Q: The target is a chorismate mutase from Bacillota, with this sequence: MVRAIRGATTVKDNTKEEIFSASSELVNEIMKRNGLTRGDIISIIFSVTSDLDAAFPAAAVRQMGFDRTAMLCTYEMNVPGSLRKCIMVMMHVETGKKNDELKYVYLREAEKLRPDIVQQNKQMEE

The starting binder is this antibody Fv: VH: EVKLQESGPSLVKPSQTLSLTCSVTGDSLSGDFWSWIRQFPGNRLEYMGFVNSDGKEDYNPSLKSRISITRDTSKNQYYLDLNSVTTEDTAVYYCANDFDDYWGQGTTVTVSS VL: DIELTQSPATLSVTPGNSVSISCRASQSLGGEFSFGLRFWYQQKSHESPRLLIKYGLTLASGIPSRFSGSGSGTDFTLSINSVETEDLAVYFCQQNYDFYETFGGGTKLEIK

Computed backbone of the complex, before any changes:
Amino acid sequence: MVRAIRGATTVKDNTKEEIFSASSELVNEIMKRNGLTRGDIISIIFSVTSDLDAAFPAAAVRQMGFDRTAMLCTYEMNVPGSLRKCIMVMMHVETGKKNDELKYVYLREAEKLRPDIVQQNKQMEE
Amino acid sequence: EVKLQESGPSLVKPSQTLSLTCSVTGDSLSGDFWSWIRQFPGNRLEYMGFVNSDGKEDYNPSLKSRISITRDTSKNQYYLDLNSVTTEDTAVYYCANDFDDYWGQGTTVTVSS
Amino acid sequence: DIELTQSPATLSVTPGNSVSISCRASQSLGGEFSFGLRFWYQQKSHESPRLLIKYGLTLASGIPSRFSGSGSGTDFTLSINSVETEDLAVYFCQQNYDFYETFGGGTKLEIK
Repeated sequence: MVRAIRGATTVKDNTKEEIFSASSELVNEIMKRNGLTRGDIISIIFSVTSDLDAAFPAAAVRQMGFDRTAMLCTYEMNVPGSLRKCIMVMMHVETGKKNDELKYVYLREAEKLRPDIVQQNKQMEE
Repeated sequence: EVKLQESGPSLVKPSQTLSLTCSVTGDSLSGDFWSWIRQFPGNRLEYMGFVNSDGKEDYNPSLKSRISITRDTSKNQYYLDLNSVTTEDTAVYYCANDFDDYWGQGTTVTVSS
Repeated sequence: DIELTQSPATLSVTPGNSVSISCRASQSLGGEFSFGLRFWYQQKSHESPRLLIKYGLTLASGIPSRFSGSGSGTDFTLSINSVETEDLAVYFCQQNYDFYETFGGGTKLEIK
């Protein structure tokens, strides 16, 4: 069954190293928390805020062994007051899980985008 | 809070099967990766393999012919079976969760006649 | 097969001085695997390994800021600024590729 999983994270600075580290963390944490391996991933769509242009998030993730996974990097809508230096992702996956069993992942300053999900995750850990 | 505890025999004879249990508290086995890692005398660490929330499993190629990692969600446990052991399998065995975010205390297994 | 070679095997340091531990992969996985596959662990005597650095740069929860990671290509480094006596341990580098893990041979840090 094909499902979609969302996530987001932030970087401190617009550098290749920061973007690569944060993008790799975000994708790996989505996979880890949902029990997914590389073969389960159908596509990865990145949406980044306009203040990030030092590297493609997809380049970092492709080097994680996603040679044949379809990927796209886009710019996010520039809504006034929105979170800056943000890397957002949508992953389409093959899984037996239902939508309500999937874990969206919001890291670093991006936790502010879905505080309800972050609160649920903290309750499970406690 | 996730807690992991290894249990099983501390002494196994050559040619037998080493069987270990990891008991997990504070989290469910559904939705995560559950792995085994061992540490040989002299500190060398070796990743052995995992089982995930969907029952998918994968193993270190060097162990592939004689290893099995399985789970029992009703008991919140997962298991290591290593067949045909030799003295080279003497090590401290750790269970780990979320790919090494949490480790058990380790259990020492000696393979000796 | 990817091998990780750590150097030095043993380090002896006076508290307050800084040290670096090097890890080299036997081959590059895709050329630019700088930070997405790099991890460092600390193991004190009679304890399980403890995650220090994840994804090349990120301190694991509860890890002091005197620890940092860096590197590029096949080479990556753990730095400990102003070593403390509690830092006596064996340190391991690790590379993770699609959840297959390879560990370095370890570096023993001794405190003088």

Where does it sit?

A: It covers a largely helical surface, including the target's stretch from Glu17 to Asp40 and a patch around Gln63 and Met64. Numbering is sequential along each chain, rather than by an antibody scheme. All structures and outcomes here are computed, not measured. Each trial is compared with the template, the best design so far.

Q: What happens with light E32M, L37I and Y55R?

A: Together they are predicted to destabilize the complex greatly, leaving no reliable pose. In the template, light Glu32 pairs with target Lys16, and light Leu37 grazes Gln63 and Met64. Light Tyr55 lies against target Ser24, Glu25 and Asn28 and hydrogen-bonds to Ser21, Asn28 and Glu29. Losing that well-connected ring may matter most, but no replacement is tested alone.

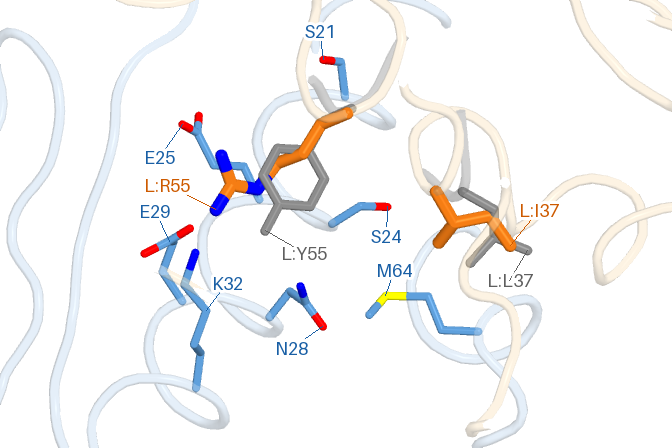
Light Y55R and L37I near target Glu25, Asn28 and Met64, with old side chains gray, new ones orange and target residues blue. In every panel, a dashed line is a polar contact in that particular model; the description keeps to bonds found in a majority of the models.

Q: What about light K54L?

A: It is expected to hurt. This framework lysine forms a salt bridge with target Glu25, while leucine makes no lasting contact. The positive charge probably suits this acidic helix face.

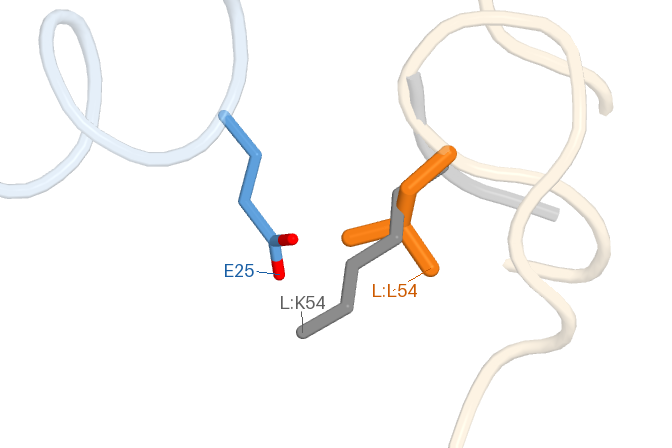
Light K54L beside target Glu25.

Q: And heavy D101N, in CDR-H3?

A: The replacement is predicted to destabilize the complex. Neither side chain steadily touches the target. Some contacts appear elsewhere, and light Asp98 loses its hydrogen bond to target Arg38's backbone, but the local contacts do not explain the result.

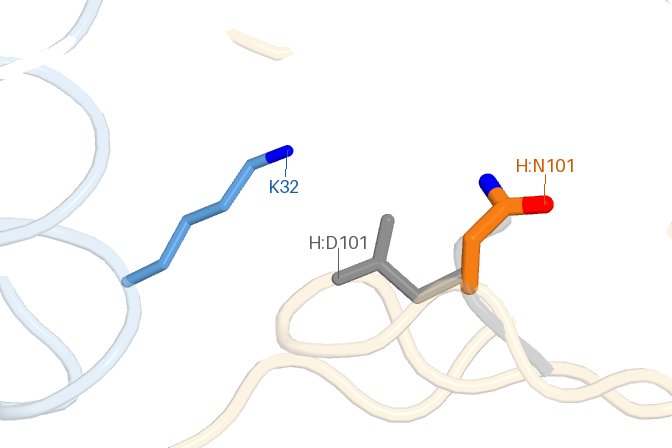
Heavy D101N near target Lys32.

Q: How do heavy S53H and light L37W fare?

A: They are expected to hurt badly, and the pose becomes uncertain. Heavy Ser53 hydrogen-bonds to target Lys97, and light Leu37 sits at the edge of Met64. Both replacements add bulk, so crowding at either is plausible.

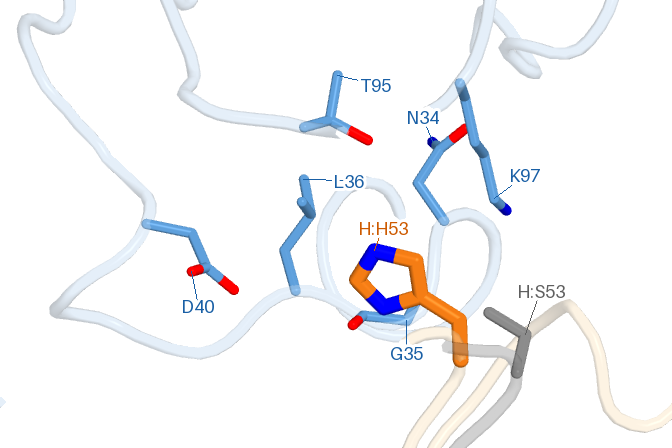
Heavy S53H near target Gly35 and Lys97.

Q: What does light L57H do?

A: On its own, it is predicted to destabilize the complex severely, with no dependable pose. This CDR-L2 leucine rests against target Glu17, Glu18 and Ser21. Even among polar neighbours, its branched hydrocarbon seems to fit better than a flat, polar ring.

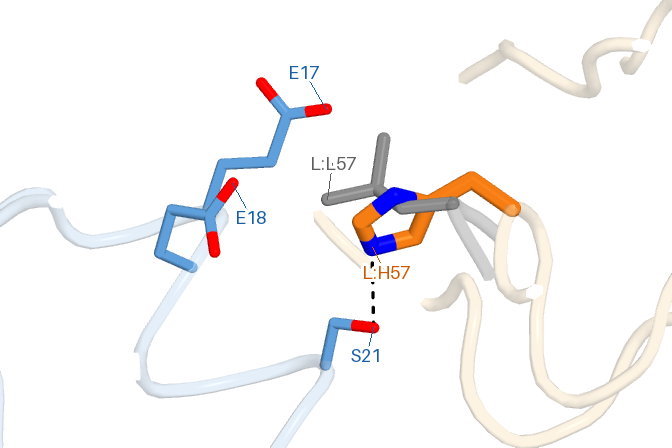
Light L57H beside target Glu17, Glu18 and Ser21.

Q: Suppose heavy G31W and D54Y come with light Y55N?

A: That combination is expected to hurt greatly, and no clear pose emerges. Heavy Gly31 only brushes target Lys32, Arg33 and Lys103, as heavy Asp54 does Gly35, Thr95 and Lys97. Large rings may not fit there, while asparagine at light 55 lacks tyrosine's reach and broad face. Their effects cannot be separated.

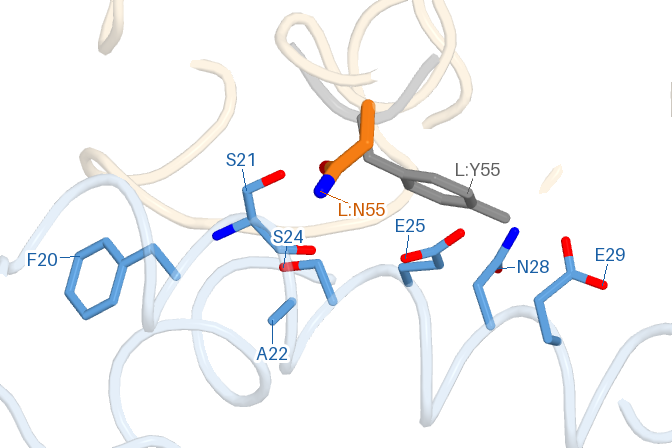
Light Y55N near target Ser21, Glu25, Asn28 and Glu29.

Q: What of heavy N52Y with light Y55D and F99T?

A: Strong destabilization is predicted, with the pose unresolved. Heavy Asn52 hydrogen-bonds to the backbone of target Gly35, and light Phe99 covers Asn28, Met31 and Lys32. Threonine offers much less surface, and aspartate at light 55 could repel target Glu25 and Glu29, though any of the three might be responsible.

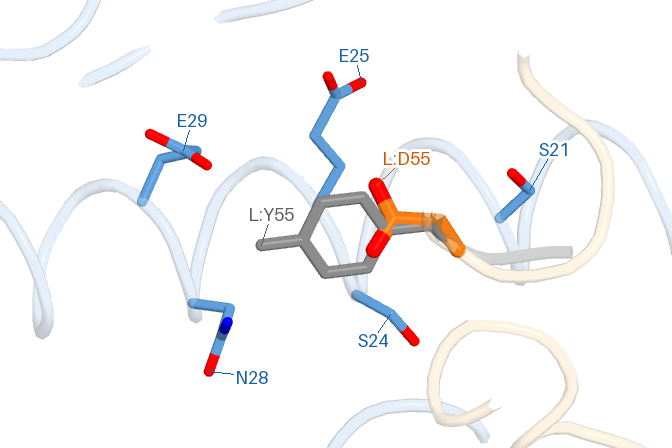
Light Y55D near target Glu25, Asn28 and Glu29.

Q: What about heavy D32Q, in CDR-H1?

A: It is predicted to stabilize the complex and joins the template. Aspartate barely reaches target Lys32, Arg33 and Lys103, whereas glutamine settles against Lys32, Arg33, Asn34 and Gly35. Despite the basic surroundings, extra reach appears more useful here than negative charge.

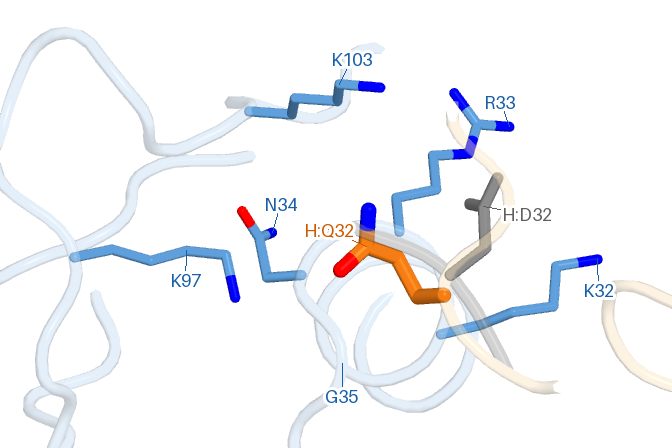
Heavy D32Q beside target Lys32, Arg33, Asn34 and Gly35.

Q: And heavy S30G with heavy D98F?

A: The pair is expected to hurt. Heavy position 30 is peripheral with either residue. Heavy Asp98 lies against target Lys32, which phenylalanine only skims. Elsewhere, heavy Gln32 leaves target Asn34, and the light chain loses contacts with Arg38. The bulky ring may disturb the fit, but it is not tested alone.

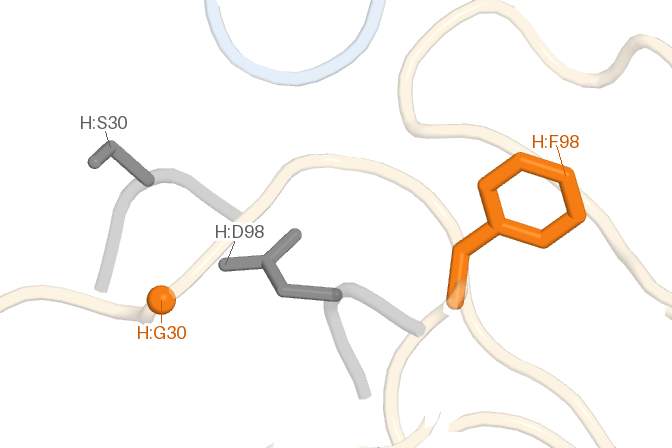
Heavy S30G and D98F, with no target residue close enough to show.

Q: How do heavy F33L and F99E turn out?

A: They are predicted to destabilize the complex sharply, leaving its arrangement in doubt. Both phenylalanines contact target Lys32, and heavy Phe33 also covers Gly35 and Thr37. Aromatic faces can cradle a lysine's long chain, and a smaller leucine and a charged glutamate apparently cannot replace them together.

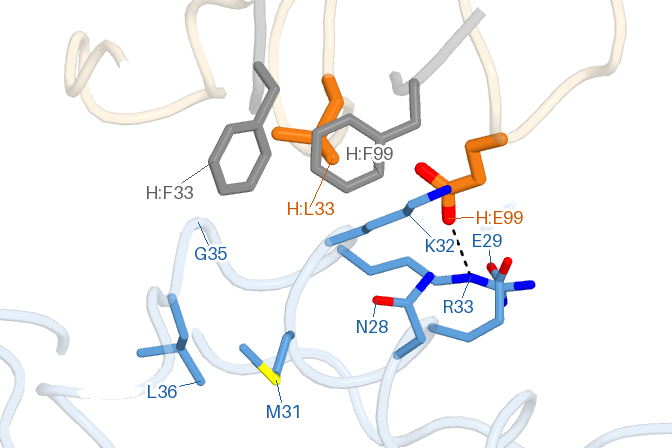
Heavy F33L and F99E around target Lys32 and Gly35.

Q: What comes of heavy D27Y and S28D?

A: These are expected to hurt. Both original residues graze target Glu125; the new tyrosine lies against it, and the aspartate makes no stable contact. Heavy Gln32 loses target Asn34 and Gly35, while heavy Asp100 pairs with Lys32 but approaches the like-charged Glu29. A gain at the rim may be costing a better central fit.

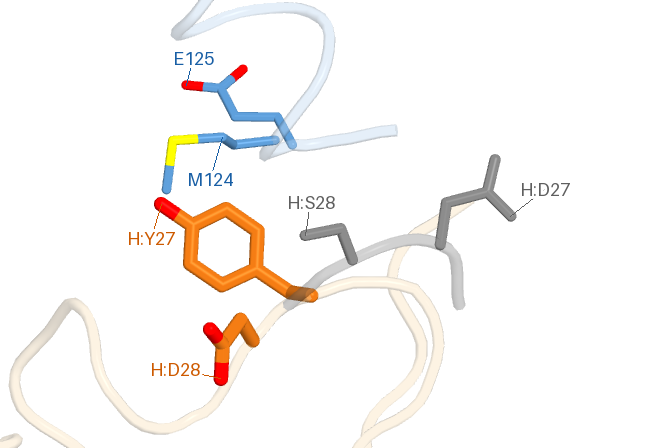
Heavy D27Y and S28D near target Met124 and Glu125.

Q: What about heavy S30G with light Y97I?

A: Together they are expected to help, and both enter the template. Heavy Gly30 gives up serine's faint contacts with target Lys103 and Glu125. Light Tyr97 lies against target Arg38, Met64 and Gly65, while isoleucine just touches Met64. These reduced contacts do not explain the gain, and neither replacement can take sole credit.

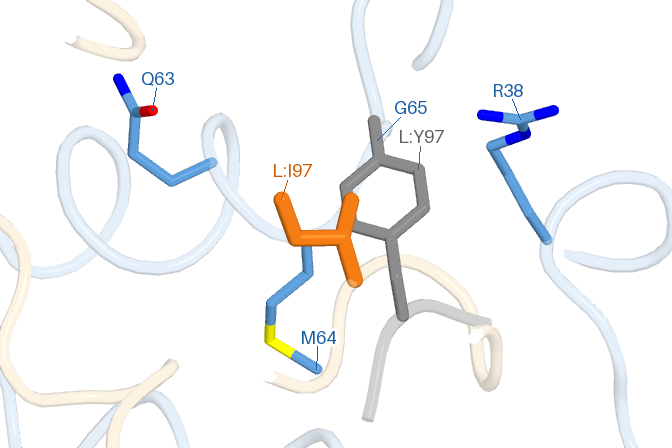
Light Y97I near target Arg38, Met64 and Gly65.

Q: And heavy L29S and D98A with light E32V?

A: The set is predicted to stabilize the complex, so all three are kept. Heavy Ser29 now brushes target Lys103 and Met124. Heavy Ala98 loses aspartate's backbone hydrogen bond to target Lys32, and light Val32 gives up the Lys16 salt bridge. Meanwhile heavy Phe99 gains target Asn28, light Ser34 gains Met64, and light Phe35 gains Phe20. The benefit may come from these neighbours settling closer.

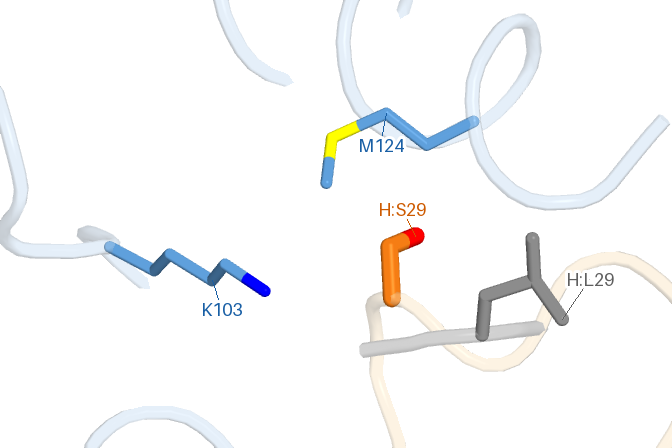
Heavy L29S near target Lys103 and Met124.

Q: What happens with heavy N52T and light S34G and I97Y?

A: This trial is expected to hurt. Heavy Thr52 loses asparagine's hydrogen bond to target Gly35, and light Gly34 loses serine's close fit with Gln63 and Met64. Light Phe35 also leaves target Phe20. The restored light Tyr97 hydrogen-bonds to target Arg38 and covers Met64 and Gly65, but apparently does not compensate.

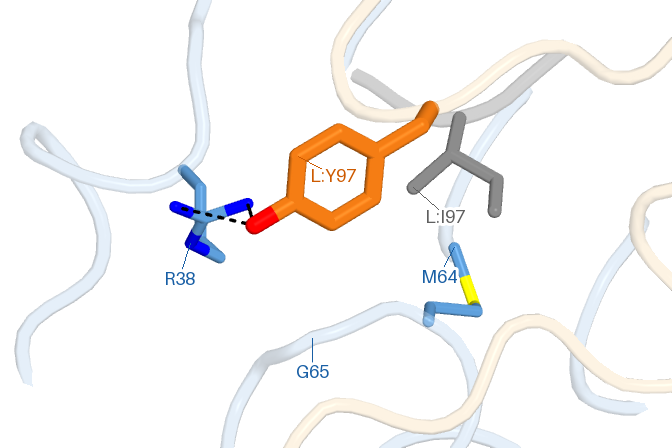
Light I97Y near target Arg38, Met64 and Gly65.

Q: Which design ranks best overall?

A: The one carrying heavy L29S, S30G, D32Q and D98A with light E32V and Y97I. It is predicted to form a far more stable complex than the start, with a confidently modelled interface.

Its sequence is: VH: EVKLQESGPSLVKPSQTLSLTCSVTGDSSGGQFWSWIRQFPGNRLEYMGFVNSDGKEDYNPSLKSRISITRDTSKNQYYLDLNSVTTEDTAVYYCANAFDDYWGQGTTVTVSS VL: DIELTQSPATLSVTPGNSVSISCRASQSLGGVFSFGLRFWYQQKSHESPRLLIKYGLTLASGIPSRFSGSGSGTDFTLSINSVETEDLAVYFCQQNIDFYETFGGGTKLEIK

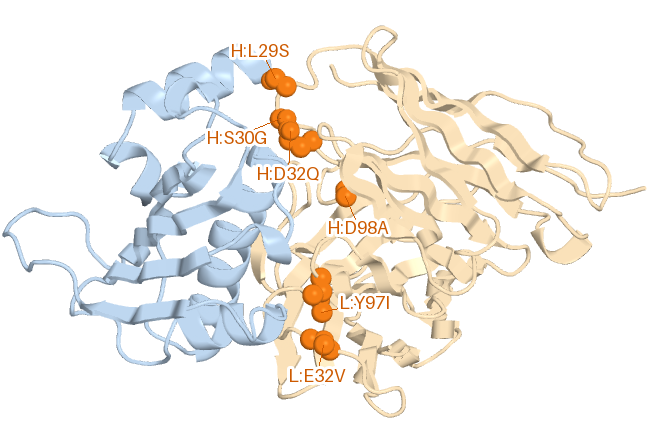
The final complex, with the target pale blue, the binder pale orange and side chains that differ from the start as orange spheres.

Q: What does this target want from a binder?

A: The predictions favor glutamine at heavy 32 against target Lys32 through Gly35, leucine at light 57 against Glu17, Glu18 and Ser21, and lysine at light 54. Single replacements support those choices.

Less directly, they favor tyrosine at light 55 along the acidic helix, and phenylalanines at heavy 33, heavy 99 and light 99 around target Lys32. Heavy Asn52 supplies a hydrogen bond to target Gly35, and light Asp98 a salt bridge to Arg38. The predictions argue against stripping those aromatic rings, neutralizing heavy Asp101, or adding bulky rings around the interface's edge.